Biochemist: The target is a bacterial single-stranded DNA-binding protein: MVYVAAETNIRYKGEAMNNCMLTGYLYDDPTIERDEYSEYCEFTLITYEYVRNKKGKKKRYPTYLRLRAWDSGGRTIAKLGREGMKITVNASARNMEPEDDSVIIFRVNQFDFGCLDKE

The starting antibody Fv, numbered sequentially along its heavy (HC) and light (LC) chains, is: VH: EVQLQQSGAELVKPGASVKLSCKASGYTFTNHAIHWVKQRPGQGLEWIGLILTLNGKTYYNEKFKTRATLTVDKSSSTAYMQLSSLTSEDSAVYYCARLHSGGDSYFFAVWGTGTTVTVSS VL: QIVLTQSPALMAASPGEKVTITCSVSSSVNSNYLHWYQQKSETSPKPWIYGASNLASGVPIRFSGSGSGTSYSLTISSLEAEDAATYYCQQFSSSTYTFGGGTKLEIK

Predicted complex (target, then binder):
Amino acid sequence: MVYVAAETNIRYKGEAMNNCMLTGYLYDDPTIERDEYSEYCEFTLITYEYVRNKKGKKKRYPTYLRLRAWDSGGRTIAKLGREGMKITVNASARNMEPEDDSVIIFRVNQFDFGCLDKE
Amino acid sequence: EVQLQQSGAELVKPGASVKLSCKASGYTFTNHAIHWVKQRPGQGLEWIGLILTLNGKTYYNEKFKTRATLTVDKSSSTAYMQLSSLTSEDSAVYYCARLHSGGDSYFFAVWGTGTTVTVSS
Amino acid sequence: QIVLTQSPALMAASPGEKVTITCSVSSSVNSNYLHWYQQKSETSPKPWIYGASNLASGVPIRFSGSGSGTSYSLTISSLEAEDAATYYCQQFSSSTYTFGGGTKLEIK
């Protein structure tokens, strides 16, 4: 079976997967963007990668990911989310504009806030 | 509310250039691309191109690629389109537009007020 | 190079009549990316139907959209005077946005 991409008539073999699990911290307070058709909450998630350098010292490498959560999930994140809070998301990577590969955002499918008492 | 406010009408001579502006408000400018659309009197709509406001990358309809230049000024939340070597075929209303916020359909939910360009000899 | 051909280019109908406007696409497209806009004189286009069949905000329920593949239509079940306008179909495919030539709808 050959699969057809959503925006083209080109057929691709096999199913392509687009599913990420990300755990990190809110970089700043989430913000709501809306028009008369829909709304989304945008936030930046800081994730960490731990890598040893050539001297054997453990270094923490931060990655800043842009996420968008639509509708009721987005409202919840905007209402409850604050800078520094831990969140785990299941997300799909998306182009900011269709078929544009220069800017990637992550659409939140599901989320869960972590423990808030880690002061 | 989300708005795109465009510059006023332009009367120009053939062979000249014009630079049109589109000021965005009511949303975070760098979160959405700005598209440009042409409409000649009594004619249909024609997509010119888009600019990614975050990084300035542009995509053009091949028909306009050699004559249109899209730019942005992030500090003023303003997009610009420059058209060069104008002819009577360029007399039209030019719109800026933005896709809706939903992320799952790609229709133009927000349209600018339009700028009429008249090219007369 | 997708071409959208709208039919008819111009039509007139009486209040209460059923009106159907068609949009023919030169090759099959995803119906989720086929949209309709209403434009009245001296104003910007407004989204009217998106994803072939979904009514935009504020659009009266007498409007409907249908279609798939290469053939799409916009239908007004009972024409009202305020429906006089030009209607454009538009699609997105292969990094491009393409509009139909428009259908101007007038009241008899």
């Amino acid at each position: 079976m050959v699969y057809v991409a959503a925006e083209t008539n080109i057929r691709y073999k096999g199913e392509a997967m687009n599913n990420c699990m990300l755990t990190g911290y809110l970089y700043d307070d989430p913000t709501i963007e809306r028009d008369e058709y829909s709304e989304y909450c945008e936030f930046t998630l800081i994730t960490y990668e731990y890598v040893r350098n050539k001297k054997g010292k453990k270094k923490r490498y931060p990655t800043y990911l842009r996420l968008r959560a639509w509708d009721s999930g987005g409202r919840t994140i905007a209402k409850l989310g604050r800078e520094g809070m831990k969140i785990t998301v299941n997300a799909s990577a998306r182009n900011m504009e269709p078929e544009d590969d220069s800017v990637i955002i992550f659409r939140v499918n599901q989320f869960d806030f972590g423990c808030l008492d880690k002061e | 509310e989300v708005q795109l406010q465009q510059s006023g009408a332009e009367l120009v001579k053939p062979g000249a250039s014009v630079k049109l502006s589109c000021k965005a408000s009511g949303y975070t400018f760098t979160n959405h691309a700005i598209h440009w659309v042409k409409q000649r009197p009594g004619q249909g709509l024609e997509w010119i191109g888009l600019i990614l406001t975050l990084n300035g990358k542009t995509y053009y309809n091949e028909k306009f690629k050699t004559r249109a230049t899209l730019t942005v000024d992030k500090s003023s939340s303003t997009a610009y389109m420059q058209l060069s070597s104008l002819t009577s075929e360029d007399s039209a209303v030019y719109y800026c537009a933005r896709l809706h916020s939903g992320g799952d359909s790609y229709f133009f939910a927000v349209w600018g007020t339009g700028t009429t360009v008249t090219v007369s000899s | 190079q997708i071409v959208l051909t709208q039919s008819p280019a111009l039509m007139a109908a009486s209040p209460g009549e059923k009106v159907t406007i068609t949009c023919s696409v030169s090759s099959s497209v995803n119906s989720n990316y086929l949209h309709w806009y209403q434009q009245k004189s001296e104003t910007s286009p407004k989204p009217w139907i998106y994803g072939a069949s979904n009514l935009a905000s504020g659009v009266p329920i007498r409007f409907s959209g249908s279609g798939s593949g290469t053939s799409y239509s916009l239908t007004i079940s009972s024409l009202e005077a305020e429906d006089a306008a030009t209607y454009y179909c538009q699609q997105f495919s292969s990094s491009t946005y393409t509009f139909g030539g428009g259908t101007k709808l007038e009241i008899k």

Structural biologist: All structures and binding effects here come from computed predictions, not from laboratory measurements.

Biochemist: What does HC R98S, in CDR-H3, do?

Structural biologist: It ranks far lower than the starting design, which stays the current lead. The arginine forms a salt bridge with target D35, and with serine the antibody cannot be placed reliably. Serine is probably too short to reach that aspartate.

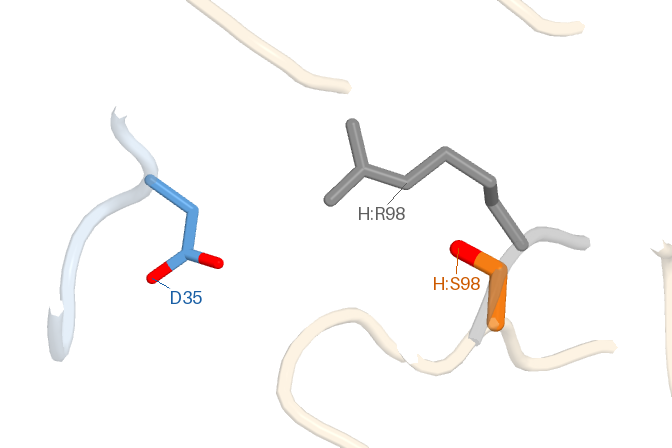
HC R98S near target D35, with the old side chain gray, the new one orange and target residues blue. In every panel, a dashed line is a polar contact in that particular model; the description keeps to bonds found in a majority of the models.

Biochemist: And HC G102F, in the same loop?

Structural biologist: Predicted affinity is far lower, so glycine stays. Its backbone hydrogen-bonds to target S38 and W70. The mutant has no trustworthy modelled arrangement, leaving the cause uncertain.

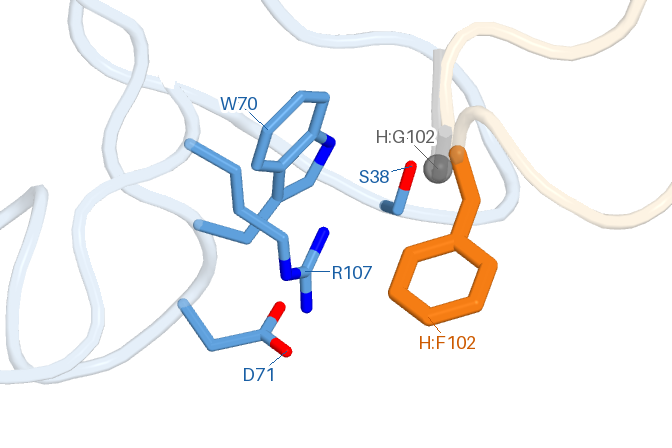
HC G102F with target S38, W70, D71 and R107.

Biochemist: How does HC L52I, in CDR-H2, fare?

Structural biologist: This candidate ranks higher and becomes the current lead. Isoleucine rests against target E97 and D100, as leucine does, while HC G102 loses its backbone hydrogen bond to target W70. These contacts don't explain the gain.

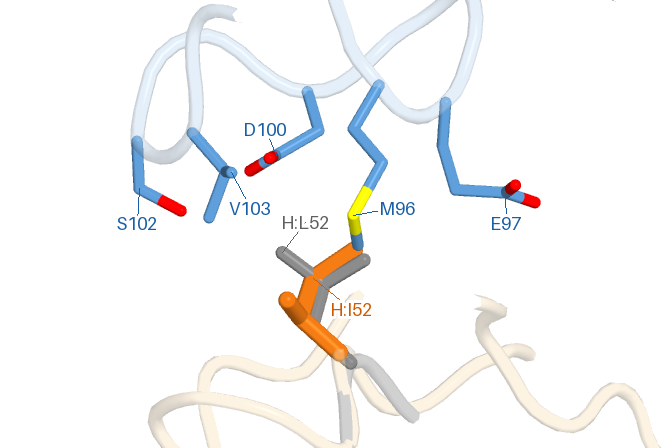
HC L52I among target M96, E97, D100, S102 and V103.

Biochemist: What about HC I52F at that position?

Structural biologist: It ranks lower, so isoleucine is kept. Phenylalanine still meets target E97 and D100, but HC N55 loses its hydrogen bond to target S102, and LC S57 its contact with target E36. The larger ring may shift how the antibody sits.

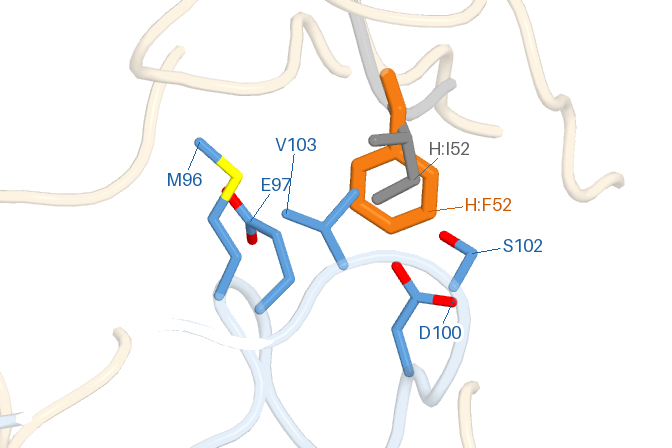
HC I52F among target M96, E97, D100, S102 and V103.

Biochemist: What happens with HC N55W, also in CDR-H2?

Structural biologist: Predicted affinity is much lower, and the mutation is dropped. Asparagine hydrogen-bonds to target S102, whereas tryptophan yields no dependable model of the complex. A compact polar group plausibly suits this target loop better than a bulky ring.

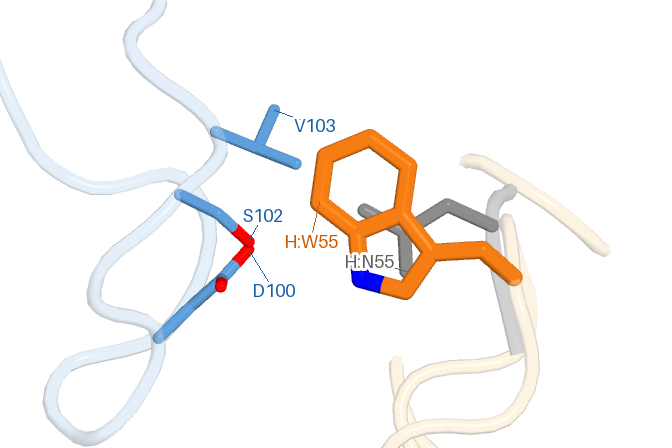
HC N55W beside target D100, S102 and V103.

Biochemist: And HC G102F again, now with HC I52 present?

Structural biologist: It ranks about level with the current lead and is not adopted. Glycine's backbone hydrogen bond to target S38 gives way to ring packing against target W70. HC K57 gains a salt bridge to target D100 and HC H100 a hydrogen bond to target S38, but HC S101 loses its hydrogen bonds to target D35 and W70. Gains and losses may cancel, though they don't show why this background tolerates the mutation.

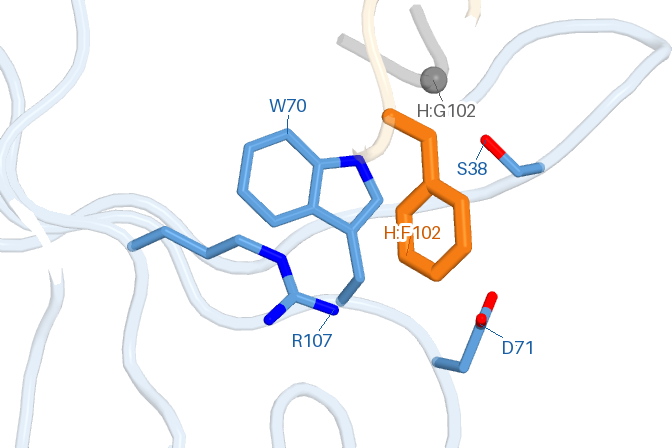
HC G102F with target S38, W70, D71 and R107.

Biochemist: What does HC L54Y do in CDR-H2?

Structural biologist: The candidate ranks lower, so leucine remains. Leucine lies against target V103. Tyrosine keeps that contact and adds target R66, and HC G102 regains its backbone bond to target W70. Nothing there accounts for the decline, so extra contacts alone are a poor guide.

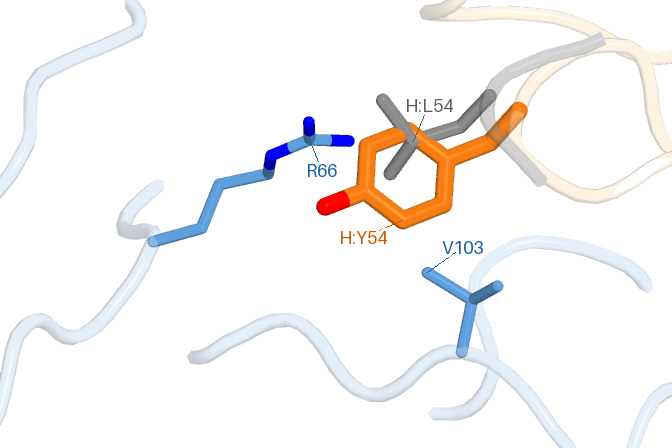
HC L54Y beside target R66 and V103.

Biochemist: How about LC S95M, in CDR-L3?

Structural biologist: Predicted affinity is far higher, making this the current lead. In the preceding lead, serine simply sits against target E99. Methionine contacts both E99 and D100 and makes a backbone hydrogen bond to E99, although LC S57 loses touch with target E36. Its long, flexible side chain probably covers the nonpolar parts of this acidic loop better.

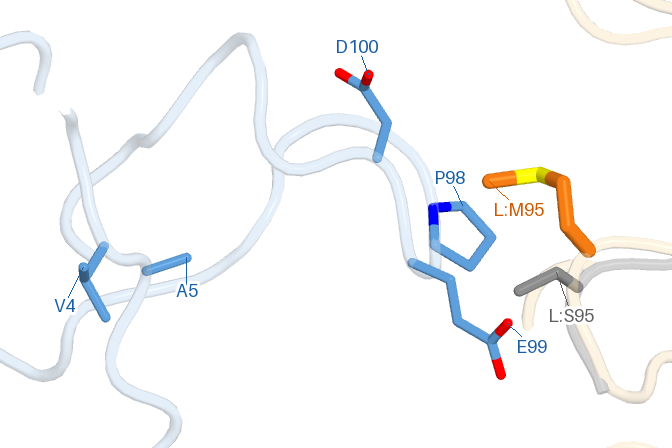
LC S95M with target V4, A5, P98, E99 and D100.

Biochemist: And HC Y27Q, in CDR-H1?

Structural biologist: The ranking is essentially unchanged, and tyrosine stays. Either residue only grazes target E33, suggesting that this side chain contributes little to the interface.

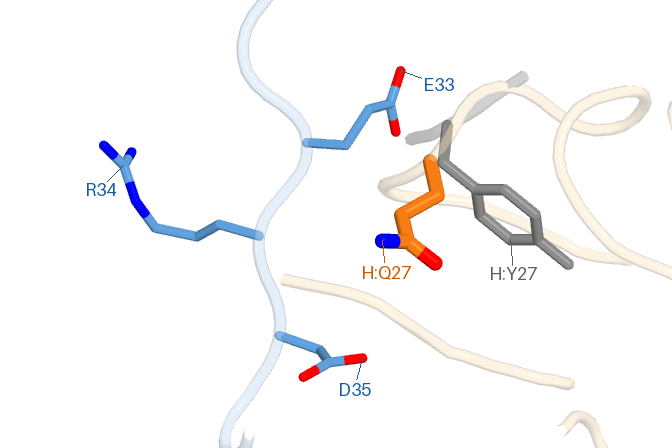
HC Y27Q near target E33, R34 and D35.

Biochemist: What comes of HC D104Q, in CDR-H3?

Structural biologist: Predicted affinity is about the same, so the current lead stands. Aspartate has only marginal contact with target R94, and glutamine has no consistent partner. Despite their opposite charges, the aspartate and arginine seem to gain little from each other.

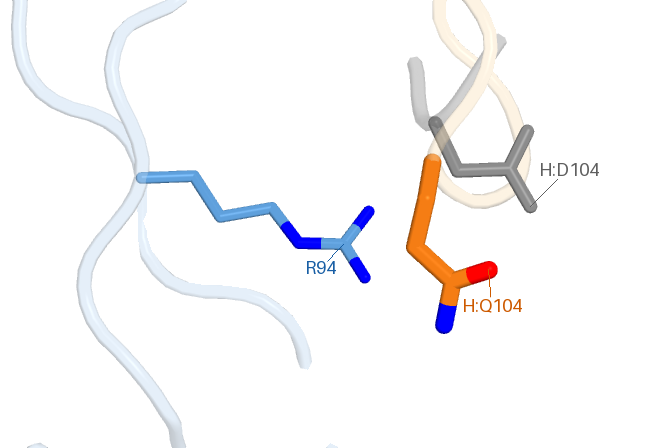
HC D104Q near target R94.

Biochemist: What about HC Y59F, in CDR-H2?

Structural biologist: It ranks lower and is set aside. Tyrosine both leans on target D100 and hydrogen-bonds to it, while phenylalanine keeps only the packing. HC K57 gains a salt bridge to that aspartate, but this apparently cannot make up for the missing hydroxyl.

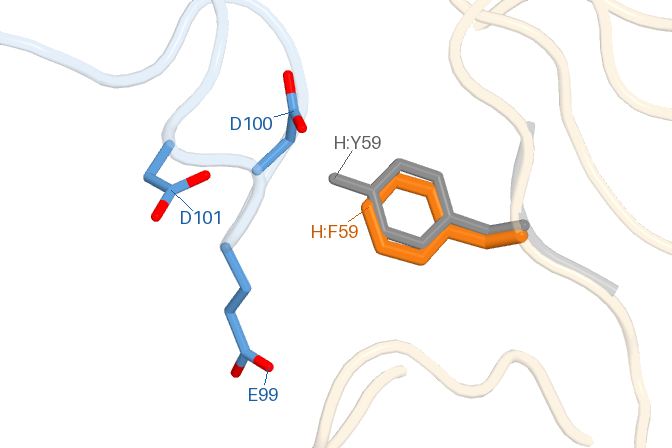
HC Y59F beside target E99, D100 and D101.

Biochemist: How does HC F107I, in CDR-H3, compare?

Structural biologist: Predicted affinity is lower, so phenylalanine is retained. Its ring lies against target Y37, whereas isoleucine makes no lasting target contact. Both are hydrophobic, so the ring's reach and flat face are probably what count.

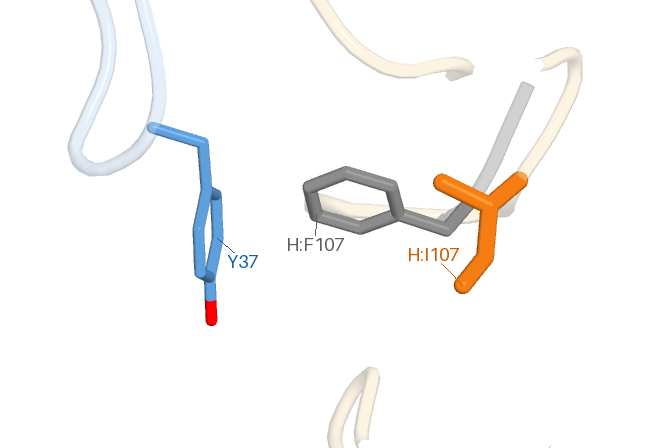
HC F107I beside target Y37.

Biochemist: And HC N31T, in CDR-H1?

Structural biologist: This candidate roughly ties with the current lead and is not carried forward. Threonine keeps the backbone hydrogen bond to target R68 but loses asparagine's bonds to target Y40 and E42. Those may bring little net benefit, since polar groups can also bond with water.

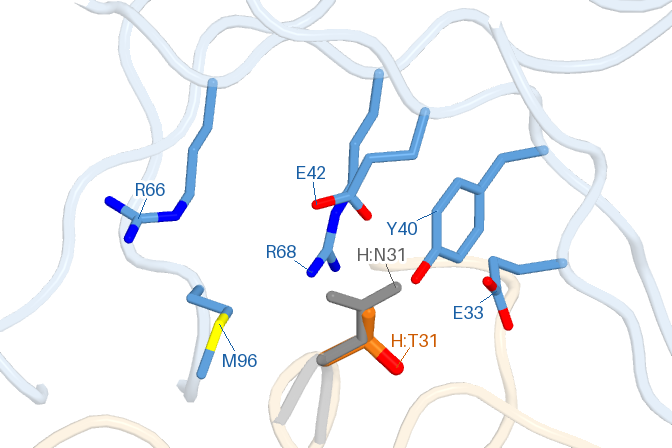
HC N31T among target Y40, E42, R66 and R68.

Biochemist: What does HC S101Y do in CDR-H3?

Structural biologist: Predicted affinity holds about steady, and serine stays. Serine hydrogen-bonds to target D35 through both side chain and backbone. Tyrosine gives up those bonds and spreads across target E33, R34 and D35, keeping the contact with Y40 and the backbone bond to W70. Broader packing seems to offset the polar losses.

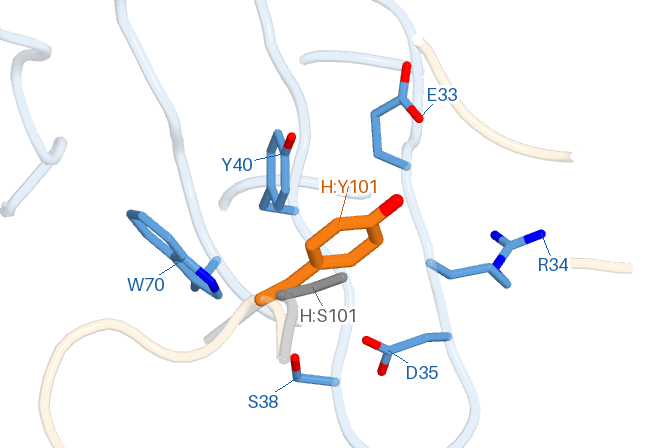
HC S101Y with target E33, R34, D35, Y40 and W70.

Biochemist: And HC R98Y, at the base of that loop?

Structural biologist: It ranks higher and becomes the current lead. A hydrogen bond replaces the salt bridge to target D35, and HC V110 now touches that aspartate too. Taken with the serine result, this suggests that the position needs a hydrogen-bond donor with enough reach, and that positive charge is optional.

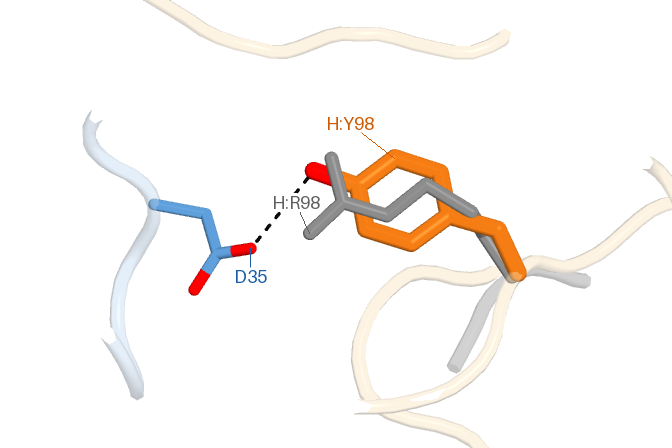
HC R98Y beside target D35.

Biochemist: Which design is best overall?

Structural biologist: The one carrying HC L52I + HC R98Y + LC S95M, whose predicted affinity is far higher than the starting design's and whose interface is modelled with confidence: VH: EVQLQQSGAELVKPGASVKLSCKASGYTFTNHAIHWVKQRPGQGLEWIGLIITLNGKTYYNEKFKTRATLTVDKSSSTAYMQLSSLTSEDSAVYYCAYLHSGGDSYFFAVWGTGTTVTVSS VL: QIVLTQSPALMAASPGEKVTITCSVSSSVNSNYLHWYQQKSETSPKPWIYGASNLASGVPIRFSGSGSGTSYSLTISSLEAEDAATYYCQQFSSMTYTFGGGTKLEIK

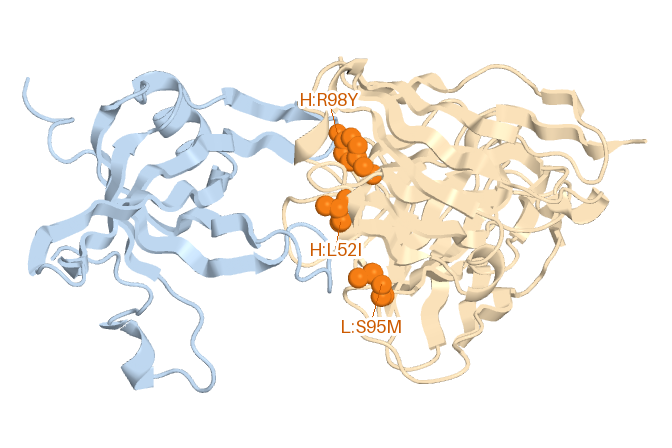
The whole complex, target pale blue and antibody pale orange, with the side chains of HC L52I + HC R98Y + LC S95M as orange spheres.

Biochemist: What does this target want from a binder?

Structural biologist: The predictions favor close packing and well-placed hydrogen bonds on two acidic patches. Along the target loop from E97 to V103, they prefer flexible methionine at LC 95, isoleucine at HC 52 and leucine at HC 54. They also favor a compact asparagine at HC 55 for target S102, and a tyrosine hydroxyl at HC 59 for target D100.

Around target D35 and Y37, they favor a long hydrogen-bond donor at HC 98, with tyrosine ahead of arginine, and an aromatic ring at HC 107.

They disfavor the aromatic replacements tried at HC 52, 54 and 55, a short serine at HC 98, and removing either the HC 59 hydroxyl or the HC 107 ring. Phenylalanine at HC 102 is neutral or very costly, depending on the background. HC 27, 31, 101 and 104 each tolerate the mutation tried, with no predicted gain.